The target is a bacterial DUF523 domain-containing protein, possibly just one domain of it.

Target sequence: MAGVAFVAHCLLNQNAKVYGGARCPGIYSPLVDVLRADGWRIEQMPCPELAFGGLNRFWAVREQYDTAAYRRHCQRLVAAVAGAIELHHKAGQEVVLVGLEGSPSMGVCITSSDPQRGGRPQWPDGTDELTLGQGIFMEELLAALAARGIPQPRVTGITHQLPGHDEASERTRLQAFLKH

Starting binder, a 75-residue minibinder: KKLTEEQKEAIKQAFKENPFANYYVAIIALQEAGFTKKQSLEYLKEIGITESTYSDPTLEQAKKFHDIMKKILGI

Here is the predicted structure of the unmutated complex.
């Protein structure tokens, strides 16, 4: 029996992205199609950036979000997500996390970083600031799970906003990840 | 600025030898070495590396592959 996938908010609601950041109307169907085909239940995680900065926010990088205020904000949102994951884990259900690579909040291995950026970006698509690292919300979530003694779920990232992205390749990779 | 033939061959071998090798990590390393986004994609395509070689590394594995790429690129 397949388990539960906890999915970055914007992957199921492209309208929550920064202005001009949507890559498709509403739902990123390549992900949802694969999850449904394999019988995975889908849980949408909250959008920490929308809740903190609003709909008209500009594209920011990890350093602009790496503040005590934003981390406390993420910790409050994370508490409910971590509790839900704990319940699924204790019920013997597999949990996976699906992040958004390049995101300053939801990146898994790749986030946006620019130590010199002090405001609205010169490069509005965000792809010129890619670096290795996790997003702030992802860091707080994994730390909260570790503090609860819950083994870290398997984690994958969606790359649809990264240069060189190929949807067919991503679909194949997601299928392999979910069948693991 | 150009990749040398030795660097191109070393990148190909790094992808063959390391199961945690990652297409996007390689793009990041190339940009850090001073190549544009377009140049980075073109070089990887030239040596047969595309998104289809994308793995699902842990962050630790991604950092390890990034270190390999930096060494090849002289950064």

Every structure and effect described here was computed, with each outcome resting on a model's assessment of the interface rather than on a measurement.

The first candidate changed the binder's Leu41 to Lys, Glu51 to Asp and Leu59 to Ala, and computed binding went down sharply. The model could not place it reliably, so there were no new contacts to inspect. Originally, Leu41 lay against the target's Gly164, Leu59 covered its Cys109, Gly133 and Gln134, and Glu51 hydrogen bonded to its Thr159 and the backbone of Asp166. (Throughout, residues numbered above 100 belong to the target, and the rest to the binder.) Giving up two leucines plausibly cost nonpolar contact, though no single mutation could be blamed. The starting design remained the running best.

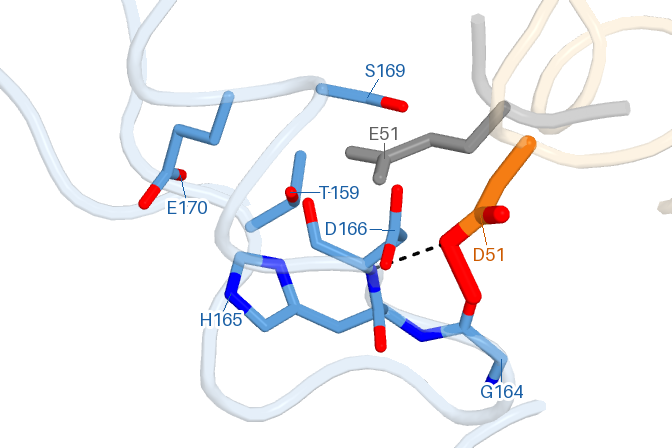
Glu51 to Asp near the target's Thr159, His165, Asp166 and Ser169, with the old side chain gray, the new one orange and target residues blue. Here and below, any dashes link polar atoms that lie close in one sampled model; the description keeps to bonds found in a majority of the models.

Tyr24 to Gln, Leu41 to Arg and Glu51 to Ser together were predicted to weaken binding greatly. Tyr24, in the second helix, had hydrogen bonded to Thr159 and rested against Thr159, Leu162 and His165. Glutamine kept Leu162 and reached Ile110 and the Pro163 backbone, but let go of Thr159 and His165. Arg41 only grazed the target, Ser51 bonded to the Gly164 backbone, and Tyr23 lost its contact with Gly164. The new hydrogen bonds apparently did not make up for the lost packing.

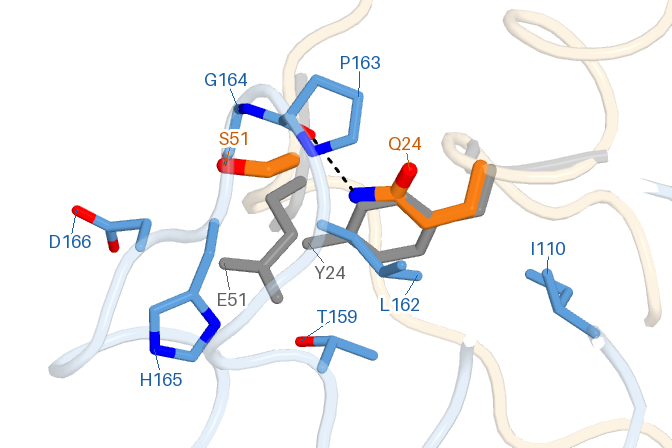
Tyr24 to Gln and Glu51 to Ser, with the target's Ile110, Thr159 and Leu162 through Asp166.

Ile28 to Asn, tried alone, was expected to reduce affinity. From the second helix, isoleucine had nestled among Ile110, Leu130, Thr131 and Leu132. Asparagine hydrogen bonded to the backbone of Leu130 and Leu132 but no longer packed against Ile110 or Leu132, and Tyr24 lost its bond to Thr159. This greasy patch seemed to prefer a nonpolar partner, even over an amide that found hydrogen bonds there.

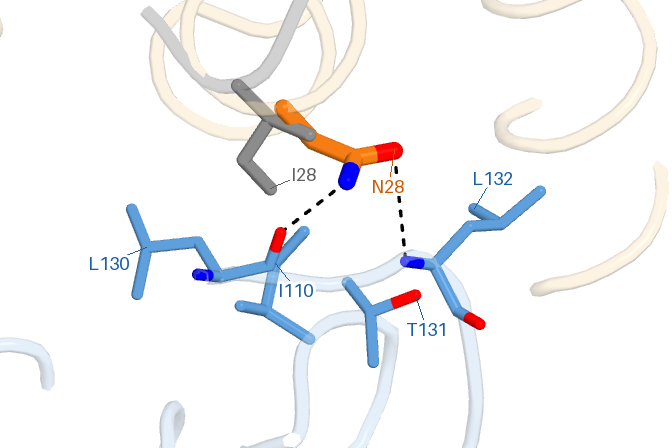
Ile28 to Asn among the target's Ile110, Leu130, Thr131 and Leu132.

With Glu51 to Ala, the design was more likely to bind, by the model. This loop glutamate had made hydrogen bonds and touched His165, Asp166 and Ser169, whereas alanine only brushed the surface. However, the glutamate had also held its negative charge close to that of Asp166. Relieving the repulsion was probably worth more than the contacts surrendered. This candidate became the running best.

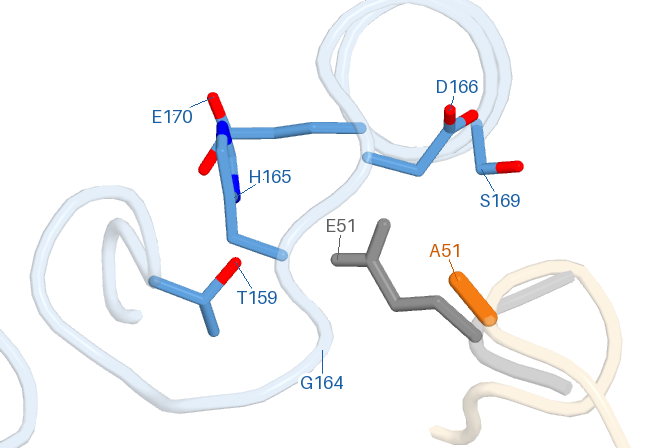
Glu51 to Ala beside the target's Thr159, Gly164, His165, Asp166 and Ser169.

The next candidate combined Glu32 to Lys, Lys37 to Glu and Ser55 to Arg, and computed binding went up. The mutated residues' contacts did little to explain it: position 32 still skimmed Leu130 and Thr131, position 37 still leaned on Pro163, and Arg55 came only just within reach of Arg173. Elsewhere, Tyr23 gained a hydrogen bond to the Gly164 backbone and Asp56 settled against Thr156, while Val25 loosened from Leu132. All three mutations were carried forward, with the credit undivided.

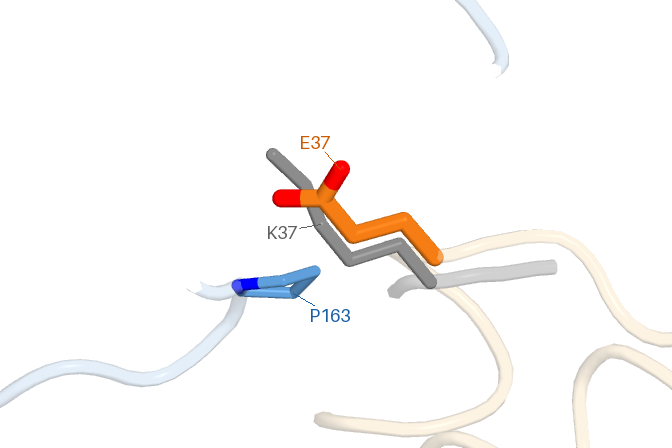
Lys37 to Glu next to the target's Pro163.

Leu41 to Met was predicted to be harmful. From the third helix, methionine touched Pro163 as well as Gly164, but Tyr23 lost its bond to the Gly164 backbone. Glycine has no side chain, so a partner must lie close to the main chain, and a longer, more flexible residue may have fitted there less well. The running best kept leucine.

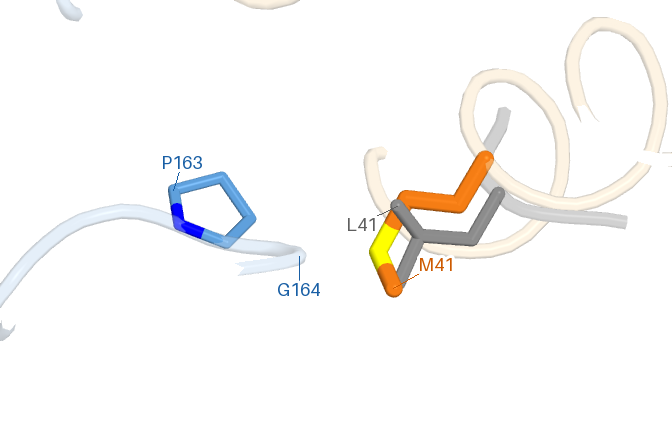
Leu41 to Met against the target's Pro163 and Gly164.

Ala51 to Asp, Thr58 to Ile and Leu59 to Tyr were together expected to reduce affinity. Asp51 bonded to the Asp166 backbone and pressed against Asp166 and Ser169. Ile58 stayed as marginal to Cys109 as threonine had been, while Tyr59 kept the leucine's contacts and added Leu132. So the interface gained contacts yet fared worse. Returning an acid to the neighborhood of Asp166 was a reasonable suspect, although the bulkier Tyr59 could not be cleared.

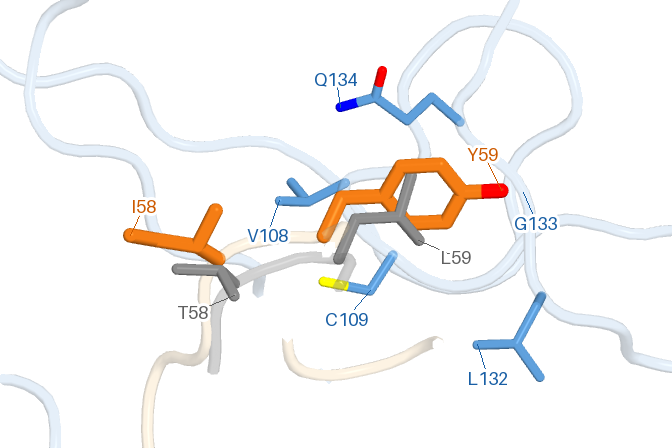
Leu59 to Tyr and Thr58 to Ile near the target's Cys109, Leu132, Gly133 and Gln134.

After Tyr23 to Phe, Val25 to Lys and Glu37 to Asp, the design was far less likely to bind, by the model. Phe23 still lay on Gly164 but lacked the hydroxyl for the backbone hydrogen bond, and Asp37 kept the contact with Pro163. Where valine had hardly reached Leu132, Lys25 lay across both Ile110 and Leu132. A charge on such a nonpolar surface may be costly, since it must give up some of its surrounding water.

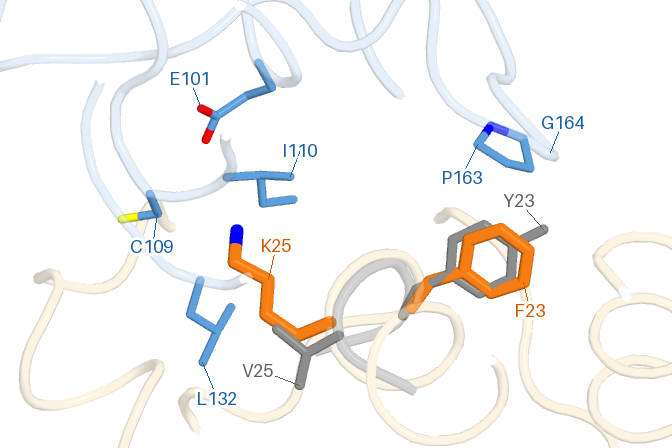
Val25 to Lys and Tyr23 to Phe, with the target's Ile110, Leu132, Pro163 and Gly164.

Tyr24 to Phe, Ile27 to Val and Asp56 to Arg were predicted to weaken binding. Phe24 retained its packing but could not hydrogen bond to Thr159, and the shorter Val27 drew back from Pro163. The loop residue Asp56 had formed a salt bridge with Arg173, hydrogen bonded to Thr156 and touched Phe177. Arginine merely rested on Thr156, and its charge now matched that of Arg173. Each mutation removed something, so any of them could have contributed.

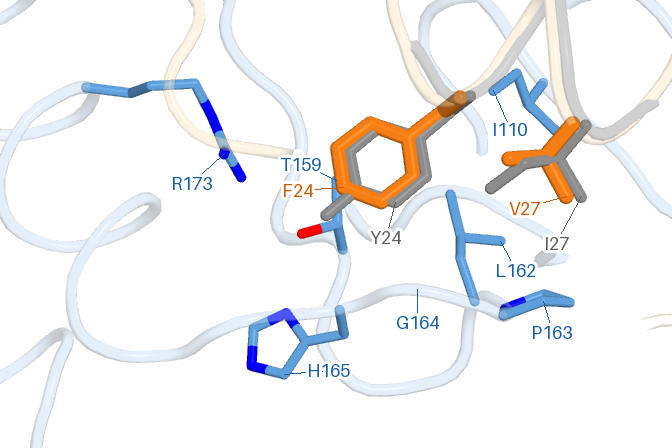
Tyr24 to Phe and Ile27 to Val near the target's Thr159, Leu162, Pro163 and His165.

Computed binding dropped steeply with Lys32 to Gln, Tyr54 to Phe and Asp56 to Val. Position 32 remained peripheral, and Phe54 lay against Arg173 as tyrosine had. Val56 also touched Arg173, but the salt bridge, the bond to Thr156 and the contact with Phe177 were gone, as was Tyr23's backbone bond. Together with the previous candidate, this suggested that the aspartate mattered, although it was never changed alone.

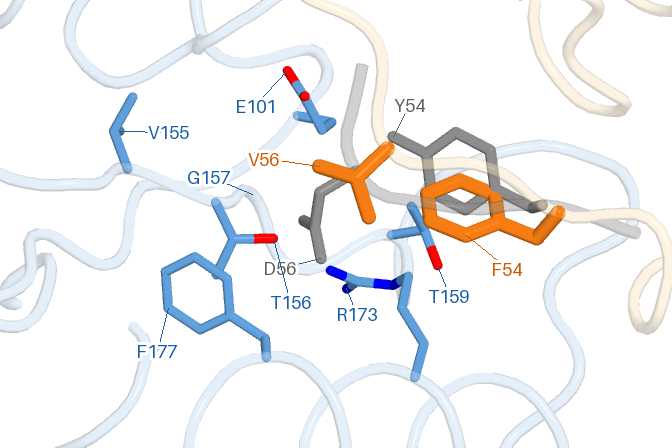
Asp56 to Val and Tyr54 to Phe by the target's Thr156, Arg173 and Phe177.

Val25 to Leu, Leu41 to Ile and His66 to Tyr were expected to enhance affinity. Leu25 reached Ile110 and Leu132, as lysine had, but with an uncharged side chain suited to them. Ile41 stayed on Gly164, and Tyr66, in the fourth helix, stayed on Leu132 with a larger ring. Lys32 gained a hydrogen bond to the Leu130 backbone. Tyr23 lost its own bond to Gly164, which evidently was not essential. Better coverage of the nonpolar patch was a plausible explanation, and all three mutations entered the running best.

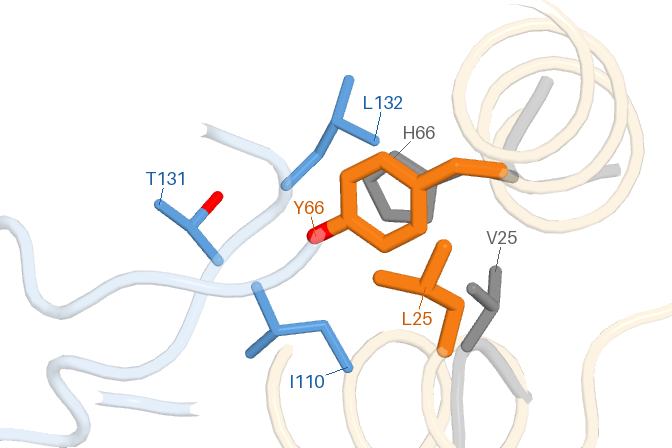
Val25 to Leu and His66 to Tyr around the target's Ile110, Thr131 and Leu132.

On its own, Tyr24 to Asn was predicted to be harmful. Asparagine still touched Thr159 and Leu162, but it lost Gly164, His165 and the hydrogen bond to Thr159. New contacts from Glu37 to the Gly164 backbone and from Tyr54 to Thr159 did not compensate. This was direct support for tyrosine here, probably because it offers both a broad ring and a hydroxyl at its tip.

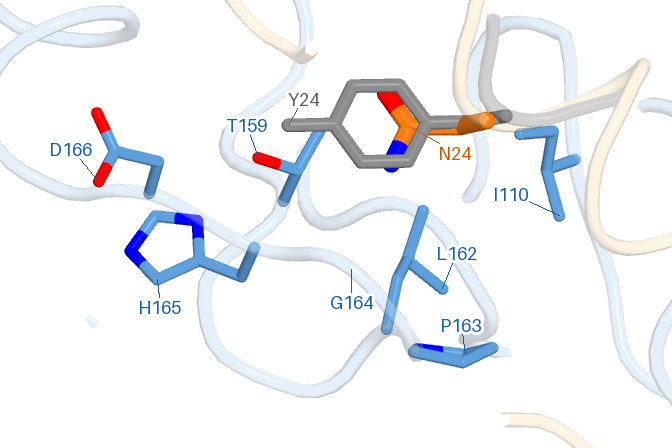
Tyr24 to Asn beside the target's Thr159, Leu162, Gly164 and His165.

Tyr23 to Asp, Leu25 to Phe and Lys32 to Met made the design much less likely to bind, by the model. No dependable bound arrangement emerged, so only the old contacts offered clues. Aspartate removed the ring lying on Gly164, phenylalanine may have crowded Ile110 and Leu132, and methionine lacked the amino group that could bond to the Leu130 backbone.

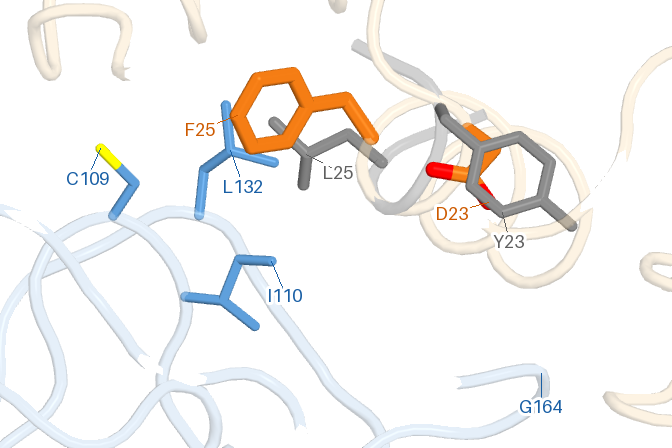
Leu25 to Phe and Tyr23 to Asp, with the target's Cys109, Ile110, Leu132 and Gly164.

Arg55 to Glu was predicted to be harmless, though no help either. Both side chains made only glancing contact with Arg173. Reversing the charge might have looked attractive next to an arginine, but this loop position seemed too loosely engaged to benefit. The running best kept Arg55.

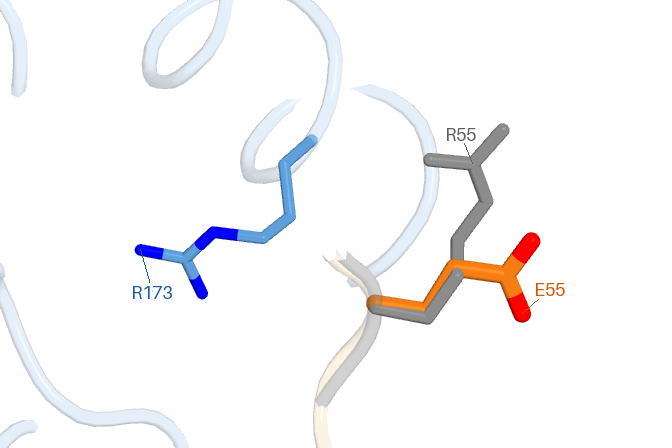
Arg55 to Glu near the target's Arg173.

Gln31 to Lys, Glu37 to Gln and Ile41 to Leu left computed binding about where it was. Lys31 skirted Thr127, Asp128 and Pro163 without forming a salt bridge, Gln37 lay on Pro163 as glutamate had, and Leu41 sat more lightly on Gly164. Unless opposing effects canceled, the negative charge at position 37 was dispensable. None of these mutations was adopted.

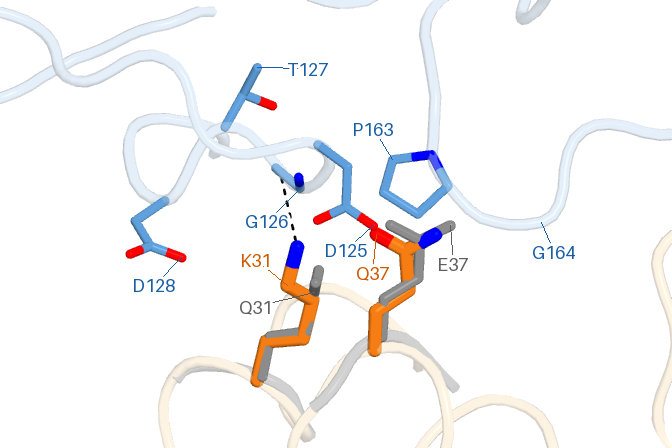
Glu37 to Gln and Gln31 to Lys near the target's Thr127, Asp128, Pro163 and Gly164.

Another candidate carried Gln31 to Phe, Tyr54 to Glu and Ala62 to Ile, and was expected to reduce affinity substantially. Phe31 made firmer contact with Pro163, and Ile62 added Leu132 to the Cys109 contact that alanine had. Glu54, despite its complementary charge, largely withdrew from Arg173. An aromatic ring can lie flat against arginine's guanidinium group, so losing Tyr54 may have mattered, though the two enlarged residues could also have strained the fit.

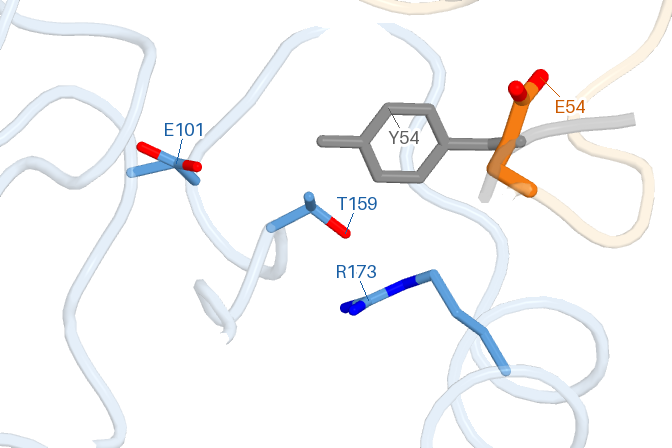
Tyr54 to Glu with the target's Glu101, Thr159 and Arg173.

Ile28 to Pro, Gln31 to Trp and Ile41 to Leu were predicted to weaken binding severely. The model found no convincing placement for this candidate. Proline was the likeliest cause, since it removed the isoleucine resting on Ile110 and Leu130 and tends to disrupt helices. The bulky tryptophan near Pro163 may have added to the damage.

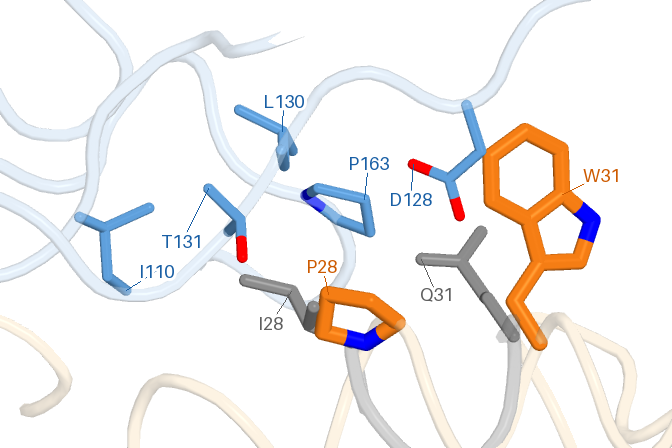
Ile28 to Pro and Gln31 to Trp, laid onto the earlier design's pose, with the target's Ile110, Leu130, Thr131 and Pro163.

With Ile41 to Leu, Thr53 to Asn and Arg55 to Lys, computed binding was essentially unchanged. Leu41 lay on Gly164 as isoleucine had, position 53 still had no lasting contact, and Lys55 remained at the fringe of Arg173. Asp56 lost its packing against Thr156 at no evident cost. Leucine and isoleucine looked interchangeable at position 41, suggesting that the earlier gain owed more to Leu25, Tyr66 or both. The running best stood.

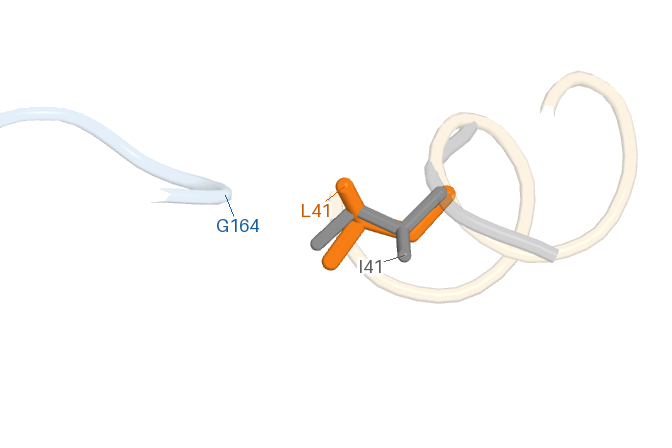
Ile41 to Leu against the target's Gly164.

The best design overall therefore carried Val25 to Leu, Glu32 to Lys, Lys37 to Glu, Leu41 to Ile, Glu51 to Ala, Ser55 to Arg and His66 to Tyr. It was predicted to bind far better than the starting design, and the model was confident in its interface.

Final sequence: KKLTEEQKEAIKQAFKENPFANYYLAIIALQKAGFTEKQSIEYLKEIGITASTYRDPTLEQAKKFYDIMKKILGI

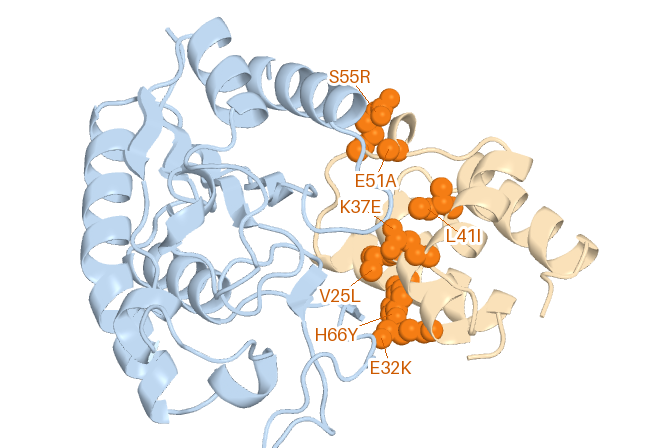
The whole final complex, with the target pale blue, the binder pale orange and side chains that differ from the start as orange spheres.

For this target, the predictions favored nonpolar coverage of Cys109, Ile110, Leu130 and Leu132, supplied by the binder's Leu25, Ile28, Leu59, Ala62 and Tyr66, with Lys32 and Lys63 also in contact. Along the target's loop from Thr159 to His165, they favored tyrosines at positions 23 and 24, isoleucine at 27, and leucine or isoleucine at 41. At Arg173, they favored a ring at position 54 and an aspartate at 56 that could also bond to Thr156, while position 55 tolerated either charge.

Single mutations gave the clearest predicted warnings: avoid glutamate at position 51 beside Asp166, where alanine did better, and avoid asparagine at 24 or 28 and methionine at 41. Combined mutations argued more tentatively against a charge at 25, proline at 28 and losing Asp56. Extra contacts helped in the model only sometimes, apparently when their chemistry matched the surface they touched.